Mutating a minibinder against the phosphatase NudJ

The target is the phosphatase NudJ from Pseudomonadota: MIWKPHTTVAAIVEQDGRFLLVEEETTDGIRLNQPAGHVENGESLLEAVIRETREETAYRFKPQSLLGIYHWRHPLKDITYLRFAFIGLADDHQPDQSLDDGIIRAVWMTPEEIRASQARHRSPQVLACVEHYLAGQHFPLHVITHL

The starting binder is: SAKELRKKYAGLDKQINELIIKMQKGKLSDEEFEKYKKIAEEIFKKYGATDFEMKRNEQGTVGIQATLPDGVTREAYAINKDLENQ

Co-folded model of the target and the binder:
């Protein structure tokens, strides 16, 4: 058995002081996360985050910059996540579109609401991304080269 | 439903959130970790939880896991805030 990190992407979207999150049913209960998921075979990182955002929220995501890269070792399981978090815009909402299996709803939350709900976050990456965004952290997309 | 579960466990989530905030103030000593572990376990016990587990990873991130009466595993995390500034 070959151990490998789970490569994931996430969309960080802020509008009018609120952040786009999803509430989803998981094996660990009902959790809050950014629109996020695994990079699939054959996808670029940008294709993955655009696809995940559409599937989980019915928004079109337009990436603008990289927020950061988050290396998180799960404290209870032999799992490591490598998350590429992208800042961008969400528009063209399709409210009648069926969301991906397990997604309960997309929600817009203030930073105060997010900080108060940490017991329901899918991982510590959820709040870390929001706080780093609020601190002004960003990197140009070209730090990632697609080959 | 998700709304019913949010209401049912709102008190649990509030107490665990307050504990997370306390644990995130800095690197936990072994004594502090054991103190918070006892507090977390008692909170979950009040809600009928079983299979309680609390551990730290190599970076000091705390993970808490327990099974609630509905059979749903609940997990929560507290990070070592000192490492975020590196």
């Amino acid at each position: 058995m070959i151990w490998k990190p789970h490569t994931t992407v996430a969309a960080i979207v802020e509008q009018d002081g609120r952040f786009l999150l999803v509430e989803e049913e998981t094996t660990d209960g009902i959790r809050l996360n950014q629109p996020a998921g695994h990079v699939e075979n054959g996808e670029s990182l940008l294709e993955a985050v655009i696809r995940e955002t559409r599937e989980e929220t019915a928004y079109r995501f337009k990436p603008q910059s990289l927020l950061g890269i988050y290396h998180w070792r799960h404290p209870l399981k032999d799992i490591t996540y490598l998350r590429f978090a992208f800042i961008g815009l969400a528009d063209d909402h399709q409210p009648d579109q069926s969301l991906d299996d397990g997604i309960i709803r997309a929600v817009w939350m203030t930073p105060e609401e997010i900080r108060a709900s940490q017991a329901r976050h899918r991982s510590p990456q959820v709040l870390a991304c929001v706080e780093h965004y609020l601190a002004g952290q960003h990197f140009p997309l070209h730090v990632i080269t697609h080959l | 439903s998700a709304k019913e579960l949010r209401k049912k466990y709102a008190g649990l989530d509030k107490q665990i959130n307050e504990l997370i905030i306390k644990m995130q103030k800095g690197k936990l000593s072994d004594e502090e970790f054991e103190k918070y572990k006892k507090i977390a376990e008692e909170i979950f016990k009040k809600y009928g939880a079983t299979d309680f587990e609390m551990k730290r990873n190599e970076q000091g991130t705390v993970g808490i896991q327990a099974t609630l009466p509905d059979g749903v595993t609940r997990e929560a995390y507290a990070i070592n805030k000192d490492l975020e500034n590196q």

All structures and changes in binding described here are computed, not measured.

1. Binder Gly63 only grazes target Pro75 and Leu76. Can you tell me whether G63A damages the interface? Result: No, it is predicted to benefit binding, and this variant becomes the running best. Ala63 packs against both residues, so its methyl group probably fills a small hydrophobic gap.

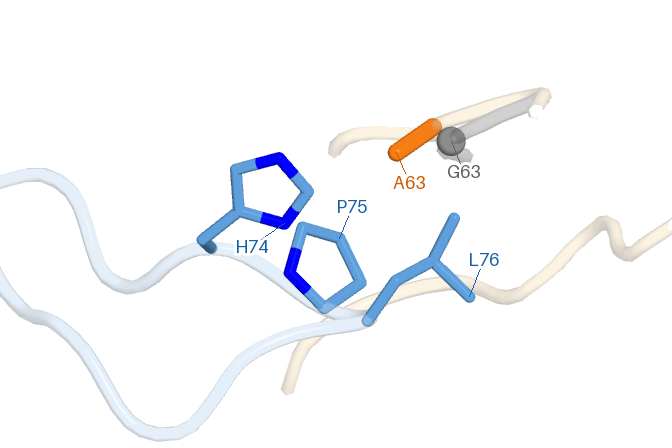
G63A beside target His74, Pro75 and Leu76, with the old side chain in gray, the new one in orange and target residues in blue. Here and below, any dashes link polar atoms that lie close in one sampled model; a bond that most other predictions lack is treated as absent in the text.

2. Binder Arg74 lies near the like charge of target Arg31. Is R74Y something I'd regret ordering? Result: Not really; predicted binding is about the same, and the running best stands. Tyr74 rests against target Arg120 and removes the charge pairing, which suggests that the repulsion costs little.

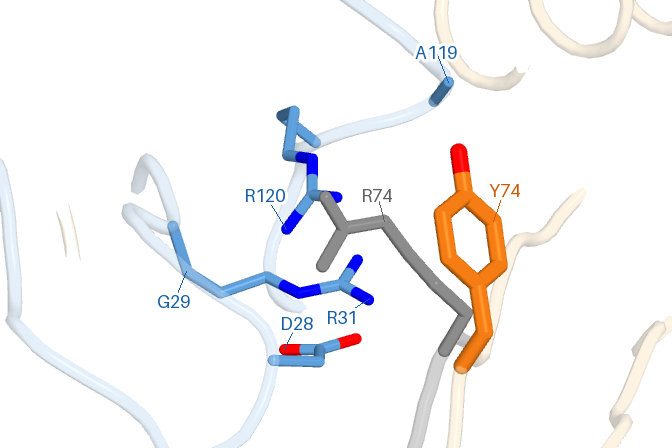
R74Y with target Asp28, Arg31 and Arg120.

3. Binder Gln24 hydrogen-bonds to target Gln118. Binder Glu75 sits against the like-charged target Asp28, hydrogen-bonds to Arg31 and His74, and forms a salt bridge with Lys77. Is the Q24R plus E75R variant a poorer binder than the running best? Result: Yes, it is predicted to be far poorer and is dropped. Arg75 pairs with target Asp28 but lies near the positive Lys77, while Arg24 loses the Gln118 bond. Either mutation could be responsible.

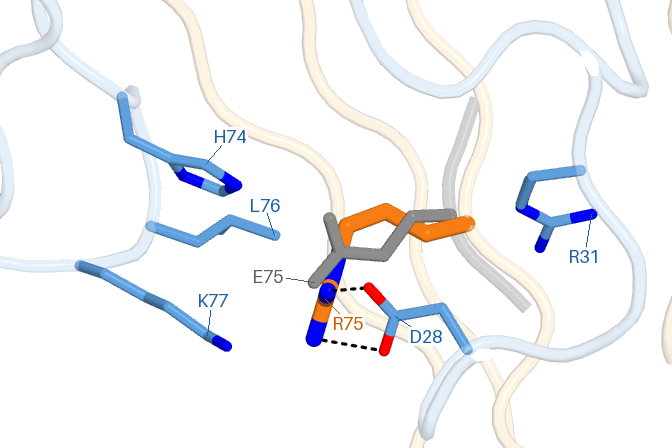
E75R with target Asp28, Arg31, His74 and Lys77.

4. Binder Asn57 hydrogen-bonds to the backbone of target Arg73 and leans on Pro75. Does N57W enhance binding? Result: No, it sharply reduces predicted binding. Trp57 cannot be placed reliably, perhaps because the bulky ring does not fit where the small amide does.

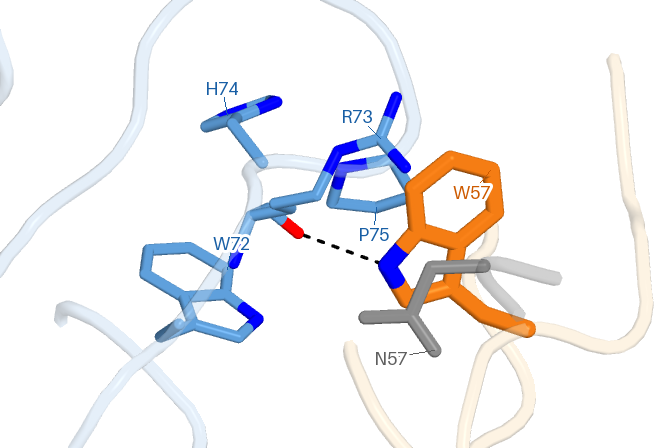
N57W with target Trp72, Arg73, His74 and Pro75.

5. On the binder's third strand, Thr73 rests against target Asp28, and Ala76 brushes target Ala119. Do T73F and A76S together damage the interface? Result: Yes, binding is expected to suffer. Phe73 keeps the Asp28 contact, and Ser76 gains a hydrogen bond to the Ala119 backbone, but binder Glu75 stops packing against Asp28. These changes do not single out either mutation.

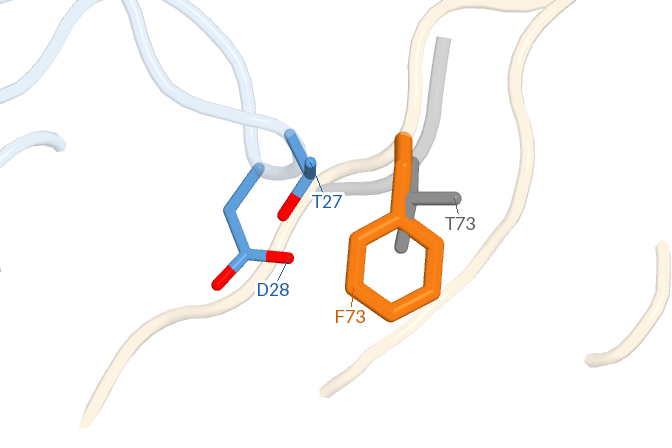
T73F with target Thr27 and Asp28.

6. Binder Val62, on the second strand, makes only slight contact with target Pro75. Would I regret ordering V62Y? Result: Probably; predicted binding gets much worse. Tyr62 engages Pro75 no better, and binder Ile79 loses its packing against target Leu127 and Ala128. The larger side chain may disturb how the binder sits.

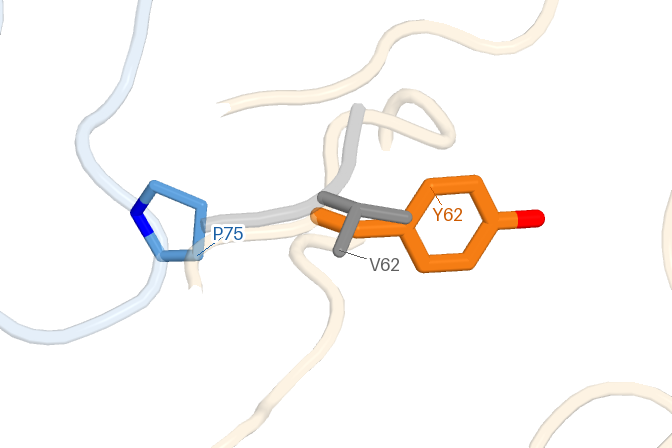
V62Y with target Pro75.

7. Binder Arg56, on the first strand, scarcely reaches target Pro75. Is the R56M variant a poorer binder than the running best? Result: Yes, it is modelled as poorer. Met56 makes the same faint contact, so the contacts do not explain the loss.

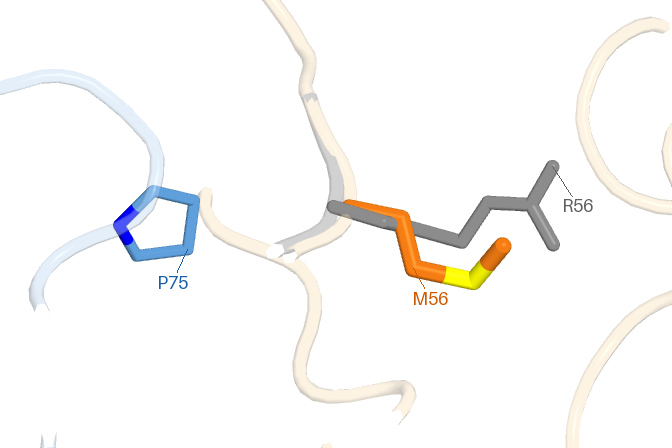
R56M with target Pro75.

8. Binder Asn57 bonds to the target's Arg73 backbone and lies against Pro75. Does N57D enhance binding? Result: No, computed binding falls steeply. Asp57 loses the hydrogen bond and most of the Pro75 contact. Aspartate matches asparagine in size but lacks its amide hydrogens, so this site probably needs a hydrogen-bond donor.

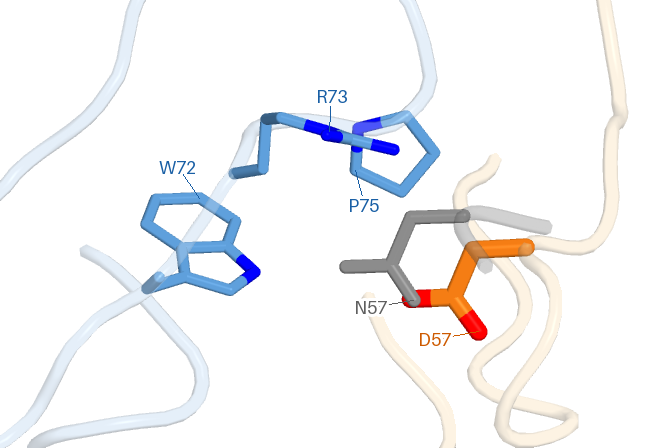
N57D with target Trp72, Arg73 and Pro75.

9. Binder Ile64 grazes target Leu76, while binder Glu75 contacts target Asp28, Arg31, His74 and Lys77. Can you tell me whether I64M with E75I damages the interface? Result: No, the pair is predicted to benefit binding, and both mutations join the running best. Met64 still only grazes Leu76. Ile75 gives up the His74 and Lys77 interactions but keeps the Asp28 packing and the backbone hydrogen bond with Arg31. Binder Tyr77 also gains a bond to target His74, and binder Leu83 one to target His132. A neutral side chain may suit a spot flanked by both charges, though neither mutation is tested alone.

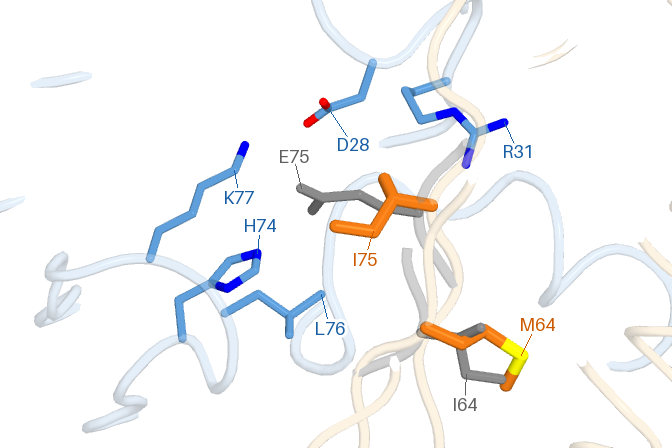
E75I and I64M with target Asp28, Arg31, His74, Leu76 and Lys77.

10. Binder Ala76 lightly touches target Ala119. Is A76E something I'd regret ordering? Result: Probably; predicted binding gets far worse. The binder shifts, and Glu76 bonds to target Asp28, Arg31, His74 and Lys77. Meanwhile, the binder's first helix loses packing against target Ile104, Ala119 and Arg120. The new bonds apparently do not repay that displacement.

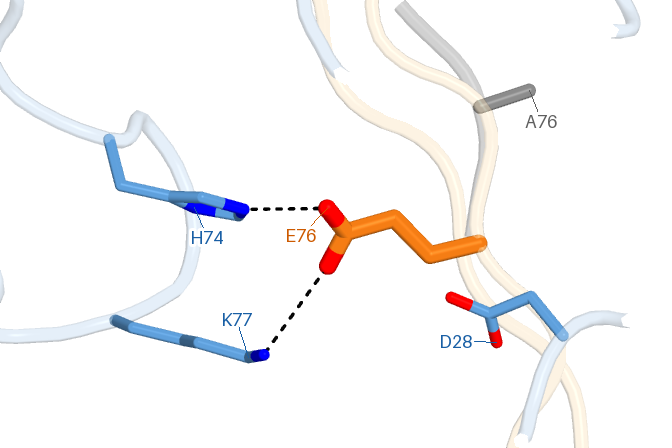
A76E with target Asp28, His74 and Lys77, the old binder laid onto the new pose.

11. Binder Glu84, in the final loop, just reaches target His132. Is the E84L variant a poorer binder than the running best? Result: No, it is predicted to be better and becomes the running best. Leu84 nestles against target Leu127, Ala128 and Glu131. This largely nonpolar patch probably suits leucine better than a carboxylate.

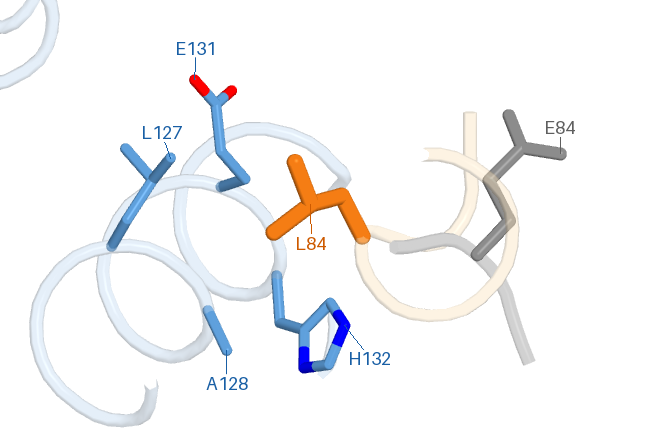
E84L with target Leu127, Ala128, Glu131 and His132, the old binder laid onto the new pose.

12. Binder Asp13 lies against target Arg120, and binder Glu53 skims target Leu76. Does the D13S plus E53K variant enhance binding? Result: No, it reduces modelled binding. Ser13 only brushes target Ala119 and Arg120, and Lys53 stays peripheral. Losing an acidic side chain beside Arg120 may matter, but the two effects cannot be separated.

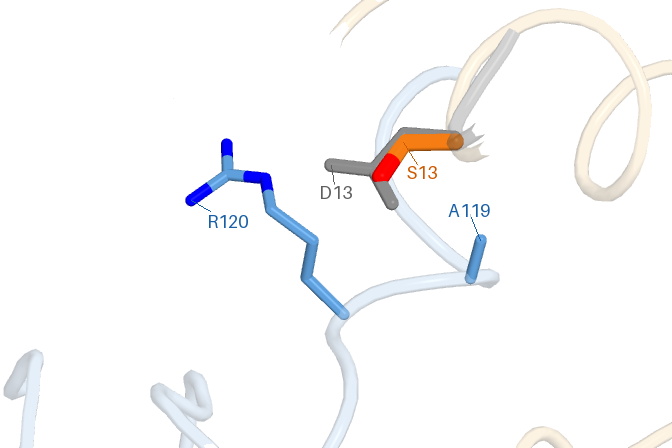
D13S with target Ala119 and Arg120.

13. Binder Leu84 packs against target Leu127, Ala128 and Glu131. Does L84K damage the interface? Result: Yes, binding is expected to suffer badly. Lys84 finds no lasting contact, and binder Leu83 loses its bond to target His132. Both glutamate and lysine fare worse than leucine here, which suggests a hydrophobic preference.

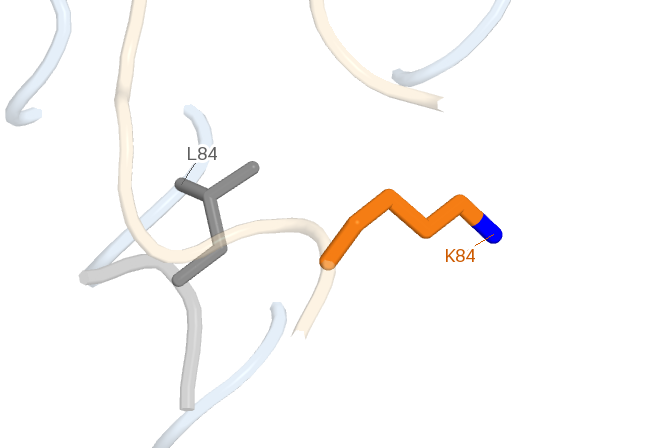
L84K, with the old binder laid onto the new pose.

14. Binder Lys55 lies across target Pro75 and Leu76. Would I regret ordering K55Y? Result: Probably; computed binding gets much worse. The placement of Tyr55 is uncertain, so contacts offer no explanation. A flexible chain may follow this surface better than a rigid ring.

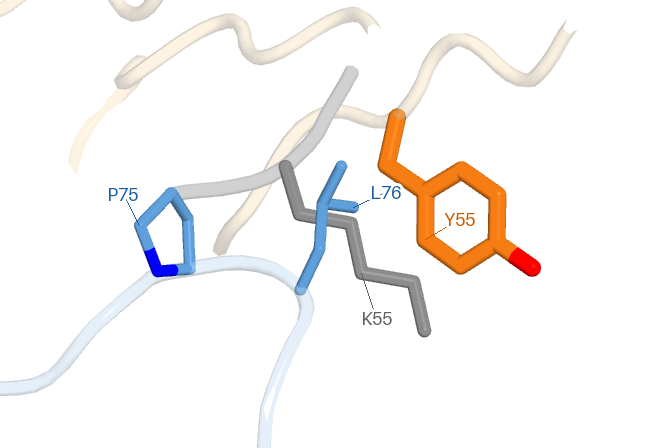
K55Y with target Pro75 and Leu76.

15. Binder Asn57 contacts the target's Arg73 backbone and Pro75, while binder Arg74 sits near target Arg31. Is the N57Q plus R74I variant a poorer binder than the running best? Result: Yes, it is predicted to be poorer. Gln57 keeps both contacts and adds a hydrogen bond to target Trp72, while Ile74 makes only glancing contacts. Packing is lost elsewhere, including between binder Ala63 and target Leu76. The longer amide may nudge the strands, but either mutation could be the cause.

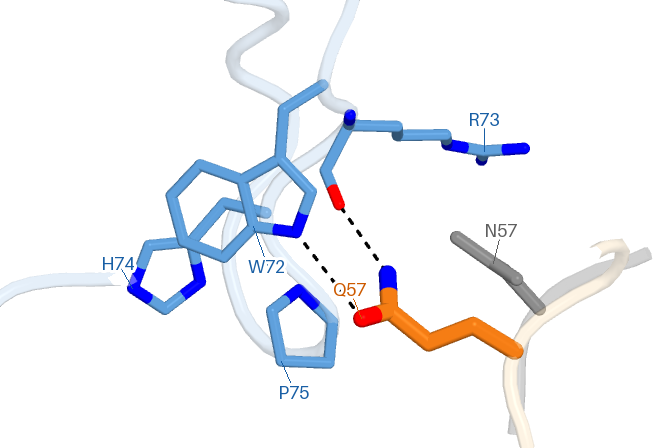
N57Q with target Trp72, Arg73, His74 and Pro75.

16. Binder Val62 only skims target Pro75. Does V62L enhance binding? Result: No, it greatly reduces predicted binding. Leu62 gains no contact, while binder Asn17 and Leu84 each lose some of theirs. Since tyrosine also fares badly, the compact, beta-branched valine may help hold the strand in shape.

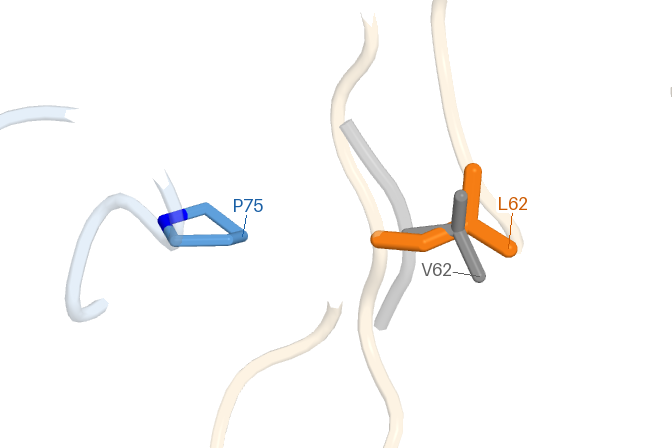
V62L with target Pro75.

The best design overall carries G63A, I64M, E75I and E84L. It is predicted to bind far better than the start, with a confidently modelled interface.

Its sequence is: SAKELRKKYAGLDKQINELIIKMQKGKLSDEEFEKYKKIAEEIFKKYGATDFEMKRNEQGTVAMQATLPDGVTRIAYAINKDLLNQ

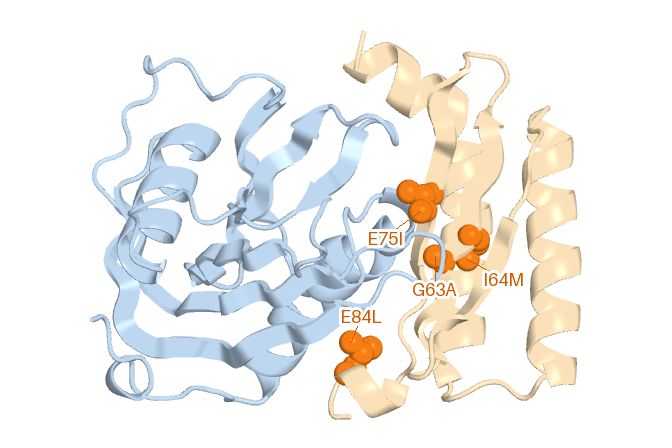
The final complex, with the target in pale blue, the binder in pale orange and side chains that differ from the start as orange spheres.

What does NudJ want from a binder? The predictions favor well-fitted nonpolar side chains: alanine at binder position 63 against target Pro75 and Leu76, and leucine at binder position 84 against target Leu127 and Ala128. They also favor binder Ile75 beside target Asp28, at least together with binder Met64.

On the binder's strands, they favor keeping Asn57 as a short hydrogen-bond donor to the target's Arg73 backbone, along with the flexible Lys55 and compact Val62. Two other binder residues are central to the modelled interface, though never mutated. The amide of Asn17 bonds to the target backbone around Arg115 to Ala119, and the ring of Tyr77 sits among target Trp72, His74 and Pro124.

In the binder, the predictions disfavor charge at 84, larger side chains at 62, tryptophan or aspartate at 57, tyrosine at 55, methionine at 56 and glutamate at 76. They also caution against adding a hydrogen bond or salt bridge at the expense of existing packing.